Q: What surface of the target does this minibinder cover?

A: The target is the pre-rRNA-processing protein PNO1. The binder covers a strand edge and the helical surface beside it, where hydrophobic side chains lie among lysines and arginines. All structures and binding outcomes here are predictions, with no measurements behind them.

Q: The target sequence is: MYKSSPQFREIPVPRHRFSPLLKEWKKIYEPLVKHLNLQVRMNLKAKRVELRTSKYTTDLGSIQKAADFVKAFMLGFNVDDAIAILRVDDLYIDSFDIKDVKTLEGDHLSRAIGRIAGKNGKVKFAIENASKTRVVLADTSIHILGSFQNIKIARDAIVSLILGSPPGKVNANLAIVSSRMKQRF

The starting binder is: SVEEAVKKIDEFLEKNGGLFAEKDPKDPLSYYQLPPPHPRTEEDKEKEEEYDKLFLELFKEFIKEEE

Here is the predicted structure of the unmutated complex.
């Protein structure tokens, strides 16, 4: 029987994610240890989560899925959304910065951020629901979790908001795109 | 404190034969979570919960000292 060398992954923990990590630690490590048979360490001094295969790890792809799951948490996705990475194939995270779409500074950048979130997060929530994605807006960085096609829908909506389209127009277009997807079958 | 939290974890692991976690002898703050034994008894569940609380206390104390 081929016995591969142990595999190892390191995921840095950003300073602003320490307290969320503490709060959710059990929900994060438990599926990795109990279901994927990995060994997991919170390296407090180095400020990173470390993953290692064990002698019980039977699927070599498991450590990469686990690393992707932990990375999603560090980007700002909550555990309940990020856990899908462990359960479902063909999920991806697409990341881009608002400033890569349009050069914005000061008040203009703040207003673009505000349009993407909307009051009480309603615009972002509408995009997530219509595209079947999850969206994180971290400062000027945008992260989208979903299937390849669904990410494209969400990305196009967010880009339109950055370029100045009103949220009502963007929501109307999302309803059209969502309806067309259902009609495929 | 961090030192007090580490002491509690070390005592727990010594008492319980290192079940659930393995300490790195070269790093006093480093513990690998291990896959639990199968089948898992009710006693194992209770000990696992106790370990989780001890580790979260260490984690909390470490964050507090970093502030």

Is it correct to say that the variant with binder mutations Y32H, F59N and F62Y outperforms this design?

A: No, it is predicted to underperform by a wide margin. In the starting binder, Tyr32 on the strand lies against target Gln39, Val40, Arg41 and Arg52. On the binder's second helix, Phe59 meets target Phe18, Leu21, Leu22, Met42 and Leu44, and binder Phe62 also touches that last leucine. The variant cannot be placed reliably, and no single mutation can be blamed.

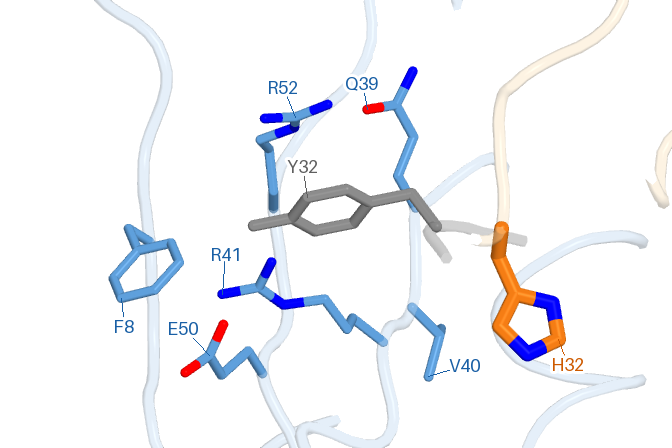
Y32H is laid onto the earlier design's pose, with the old side chain gray, the new one orange and target residues, including Gln39, Arg41 and Arg52, blue. Dashes in these pictures mark polar contacts in a single prediction; the text follows the consensus of the predictions, so the two can differ.

Q: If we make L34V, do we lose affinity?

A: No, predicted affinity stays about the same. Both side chains touch target Gln39 from the loop after the binder's strand, so the smaller one seems sufficient. The starting sequence remains the working design.

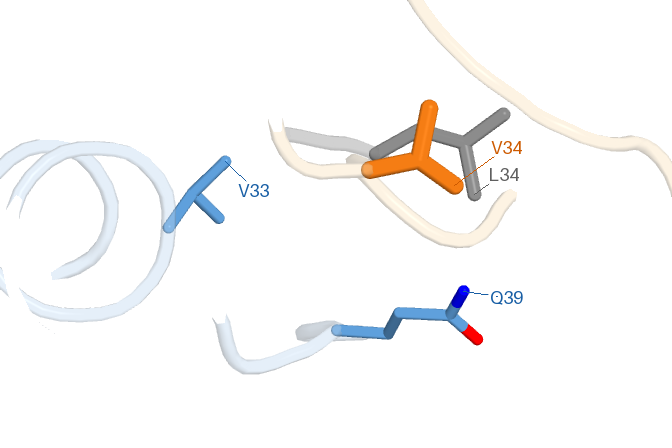
L34V is shown beside target Val33 and Gln39.

Q: What is your verdict on Y32D: a help, a hindrance or neither?

A: A help in the predictions, and it enters the working design. The ring's broad packing gives way to a salt bridge with target Arg41, which binder Asp24 releases. Binder Asp27 gains a hydrogen bond to target Asn43, while binder Leu29 gains a backbone hydrogen bond with target Leu44 and touches target Lys45. These gains may outweigh the lost packing, which includes loop contacts with target Gln39 and Asn37.

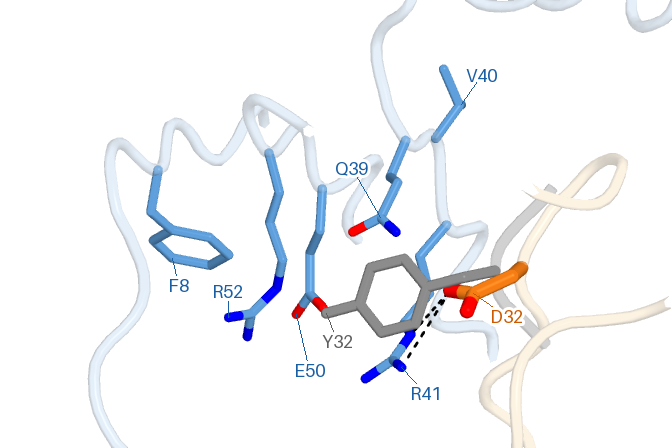
Y32D is shown with target residues including Gln39, Arg41 and Arg52.

Q: Should I expect F59N alone to leave binding intact, or change it?

A: Expect a large change for the worse. Binder Phe59 sits among target Phe18, Leu21, Leu22 and Leu44, and with asparagine no dependable complex emerges. A small polar amide probably suits this greasy patch poorly.

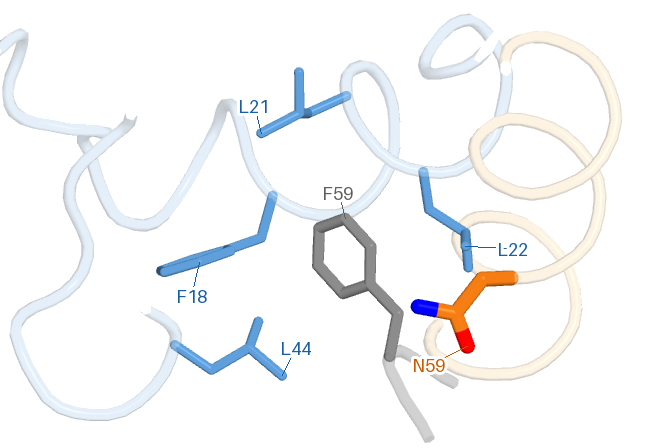
F59N is laid onto the earlier design's pose beside target Phe18, Leu21, Leu22 and Leu44.

Q: Is the Y31E variant expected to keep, gain or lose binding?

A: It is expected to lose a great deal. Binder Tyr31 pairs its backbone with target Met42, whereas the variant has no trustworthy bound arrangement. Glutamate has the same backbone groups, so that contact alone does not explain the loss.

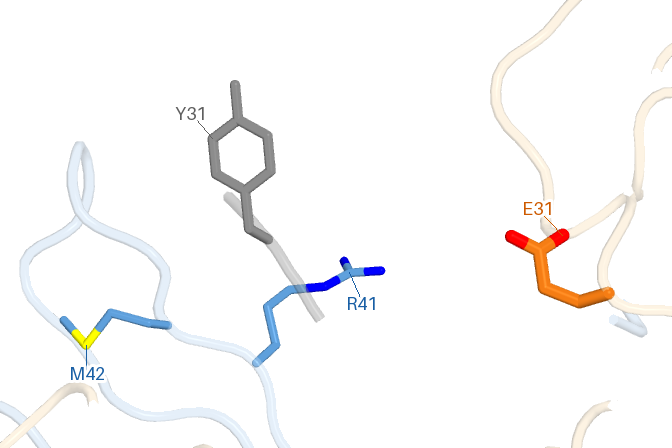
Y31E is laid onto the earlier design's pose near target Arg41 and Met42.

Q: Is the binder worse after D32W than the working design is?

A: No, it is predicted to bind better, and Trp32 is carried forward. It trades the salt bridge for packing across target Phe8, Gln39, Val40, Arg41, Glu50, Leu51 and Arg52. Binder Asp24 pairs with target Arg41 again, and the other loop contacts that shifted with Y32D revert. The broad ring plausibly covers the nonpolar parts of these side chains while the loop supplies the charge.

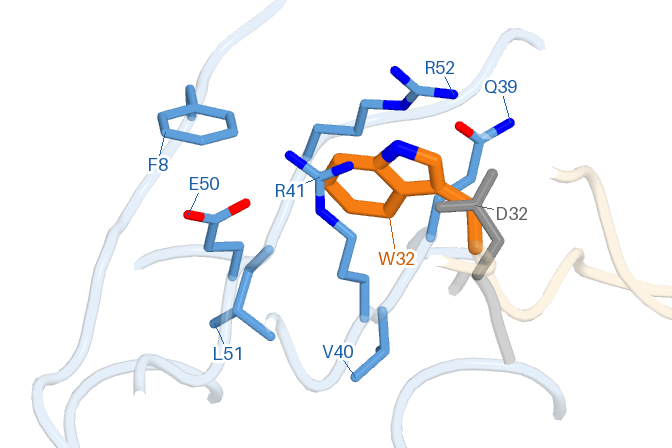
D32W is shown with target residues including Phe8, Gln39, Arg41 and Arg52.

Q: Is it correct that the variant with L34D, L58I and F59M outperforms the working design?

A: No, its computed binding is far worse. Binder Asp34 hydrogen-bonds to target Gln39 instead of packing there, and binder Ile58 only grazes target Leu44, where leucine rests against it. Binder Met59 keeps target Leu22 and Met42 and adds Trp25, but loses Phe18, Leu21 and Leu44. Looser helix packing may contribute, though the three effects cannot be separated.

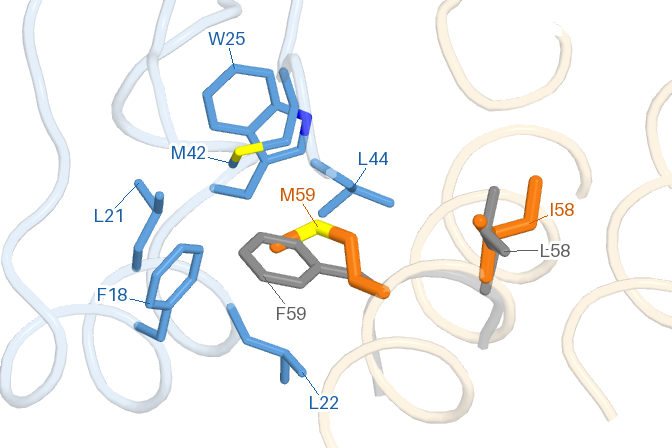
F59M and L58I are shown with target residues including Phe18, Leu22, Trp25 and Leu44.

Q: If we make K26N, Q33F and F59L, do we lose affinity?

A: No, predicted affinity rises, and all three join the working design. On the binder's strand, Phe33 keeps glutamine's contact with target Tyr29 and its backbone bond to target Val40, and adds target Trp25. Binder Leu59 retains only target Phe18 and Leu22, and binder loop position 26 has no lasting contact either way.

Binder Leu29 and Tyr31 also gain backbone bonds to target Leu44 and Met42, and binder Asp27 replaces Asp24 at target Arg41, while binder Trp32 loses some packing. The added aromatic contact is a plausible cause, but this variant does not isolate it.

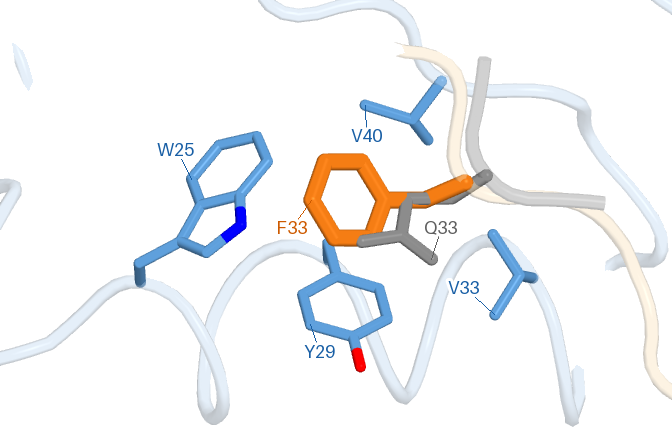
Q33F is shown with target Trp25, Tyr29, Val33 and Val40.

Q: Are F33V, F62L and E66S together a help, a hindrance or neither?

A: A large hindrance, as modelled. The new valine reaches target Val33 but loses target Trp25. On the binder's helix, Leu62 keeps target Leu44 but drops Phe18 and Lys47, and binder Ser66 cannot replace glutamate's salt bridge to that lysine. Any of these losses could matter.

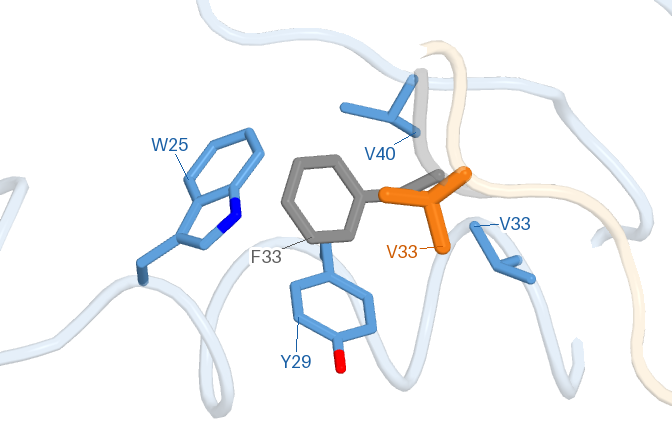
F33V is shown with target Trp25, Tyr29, Val33 and Val40.

Q: Should I expect L29K to leave binding intact, or change it?

A: Expect a change for the worse. Leu29 in the binder's loop forms a backbone bond with target Leu44, which lysine merely brushes, and binder Tyr31 loses its bond to target Met42. The leucine may help seat this stretch of backbone.

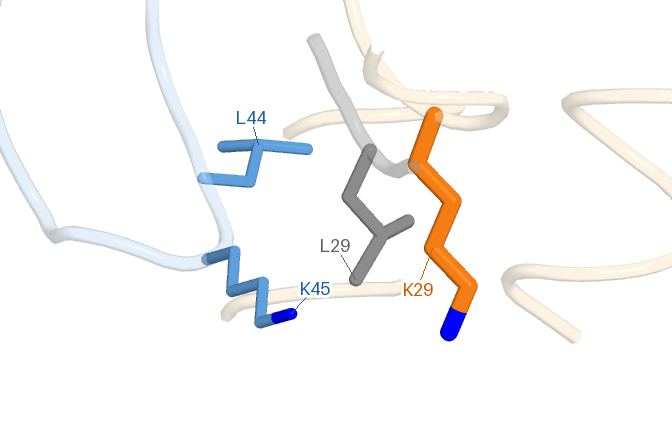
L29K is shown beside target Leu44 and Lys45.

Q: Is G18V expected to keep, gain or lose binding?

A: It is expected to keep it. Neither residue holds a steady target contact from this spot on the binder's first helix. A salt bridge appears between binder Glu48 and target Lys34 without evident benefit, and the working design keeps glycine.

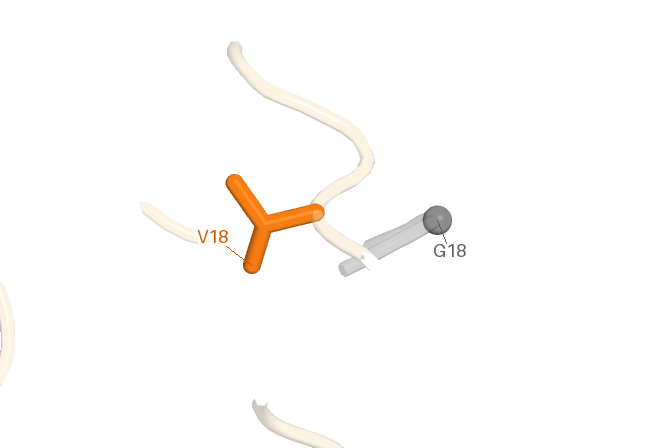
G18V is shown with no target residue close enough to draw.

Q: Is the binder worse after L34F?

A: Yes, it is predicted to bind far worse. Phenylalanine touches target Gln39 just as leucine does, so the contacts do not explain it. Since valine is tolerated in the starting design, the ring may be too bulky for this loop.

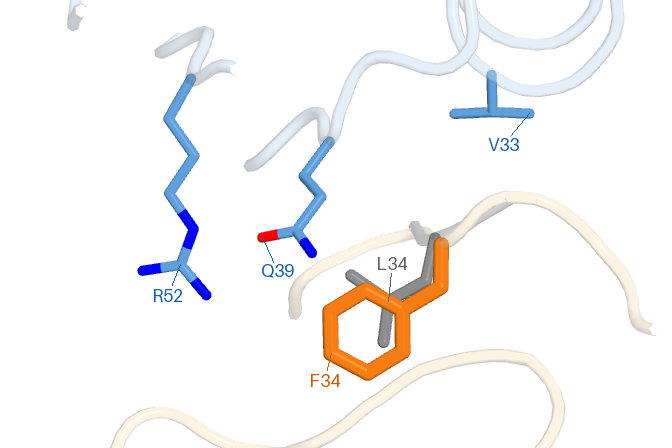
L34F is shown with target Val33, Gln39 and Arg52.

Q: Is it correct to say that F33L outperforms the working design?

A: No, it is predicted to fall far short. Leucine still touches target Trp25 and Tyr29 and keeps the backbone bond to target Val40, but binder Leu29 and Tyr31 lose their backbone bonds. A flat ring may fit the target's aromatic pair better and help align the strand.

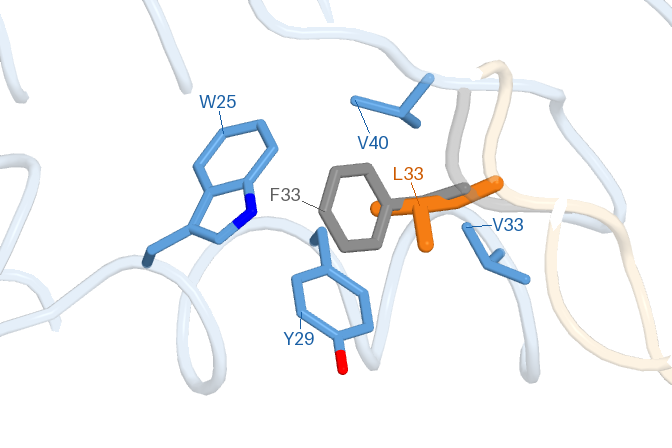
F33L is shown with target Trp25, Tyr29, Val33 and Val40.

Q: If we make L58F, do we lose affinity?

A: Yes, computed affinity falls sharply. Either side chain meets target Leu44 from the binder's helix, but salt bridges rearrange and the backbone bonds of binder Leu29 and Tyr31 disappear. The larger ring may nudge the strand out of place.

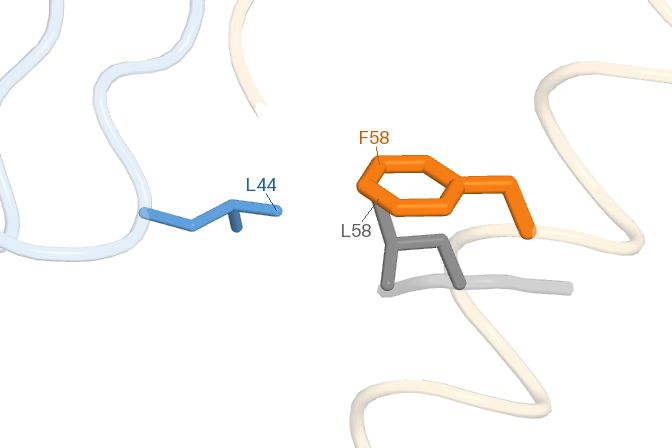
L58F is shown beside target Leu44.

Q: What is your verdict on L29N: a help, a hindrance or neither?

A: A predicted hindrance. Asparagine has no lasting target contact, the backbone bonds to target Leu44 and Met42 go, and binder Leu59 leaves target Phe18. Because neutral asparagine and charged lysine both hurt, losing leucine seems a likelier cause than charge alone.

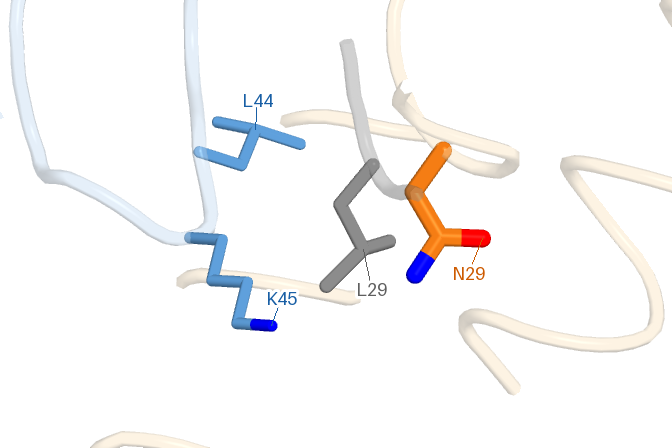
L29N is shown beside target Leu44 and Lys45.

Q: Which design comes out best overall?

A: The one carrying K26N, Y32W, Q33F and F59L, which has a confidently modelled interface and is predicted to bind far better than the start.

Its sequence is: SVEEAVKKIDEFLEKNGGLFAEKDPNDPLSYWFLPPPHPRTEEDKEKEEEYDKLFLELLKEFIKEEE

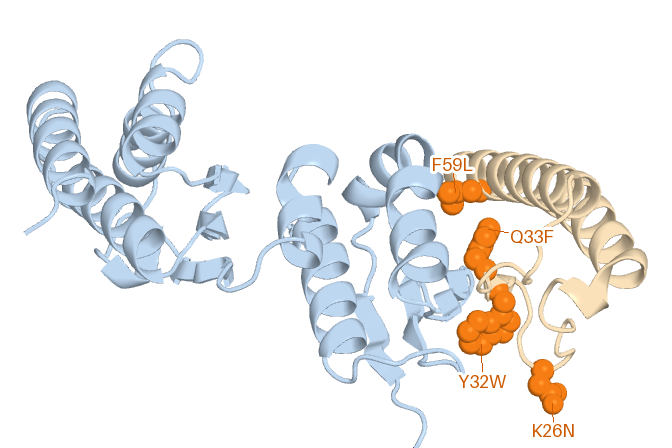
The whole final complex shows the target in pale blue and the binder in pale orange, with side chains that differ from the start as orange spheres.

Q: What does this target want from a binder?

A: The predictions favor backbone pairing from binder positions 29, 31 and 33 to target Leu44, Met42 and Val40, with leucine at 29 and tyrosine at 31. They favor tryptophan at binder position 32, spread over the target's strands, and phenylalanine at 33, against target Trp25 and Tyr29.

On the binder's helix, the favored design covers the hydrophobic patch with Phe55, Leu56, Leu58, Leu59, Phe62 and Ile63. Around it, binder Asp27, Asp52 and Glu66 pair with target Arg41, Lys26 and Lys47.

In the binder, the predictions argue against lysine or asparagine at 29, glutamate at 31, leucine at 33 and asparagine at 59. They also disfavor phenylalanine at 34 and 58, so the extra bulk that suits the strand does not suit every contact.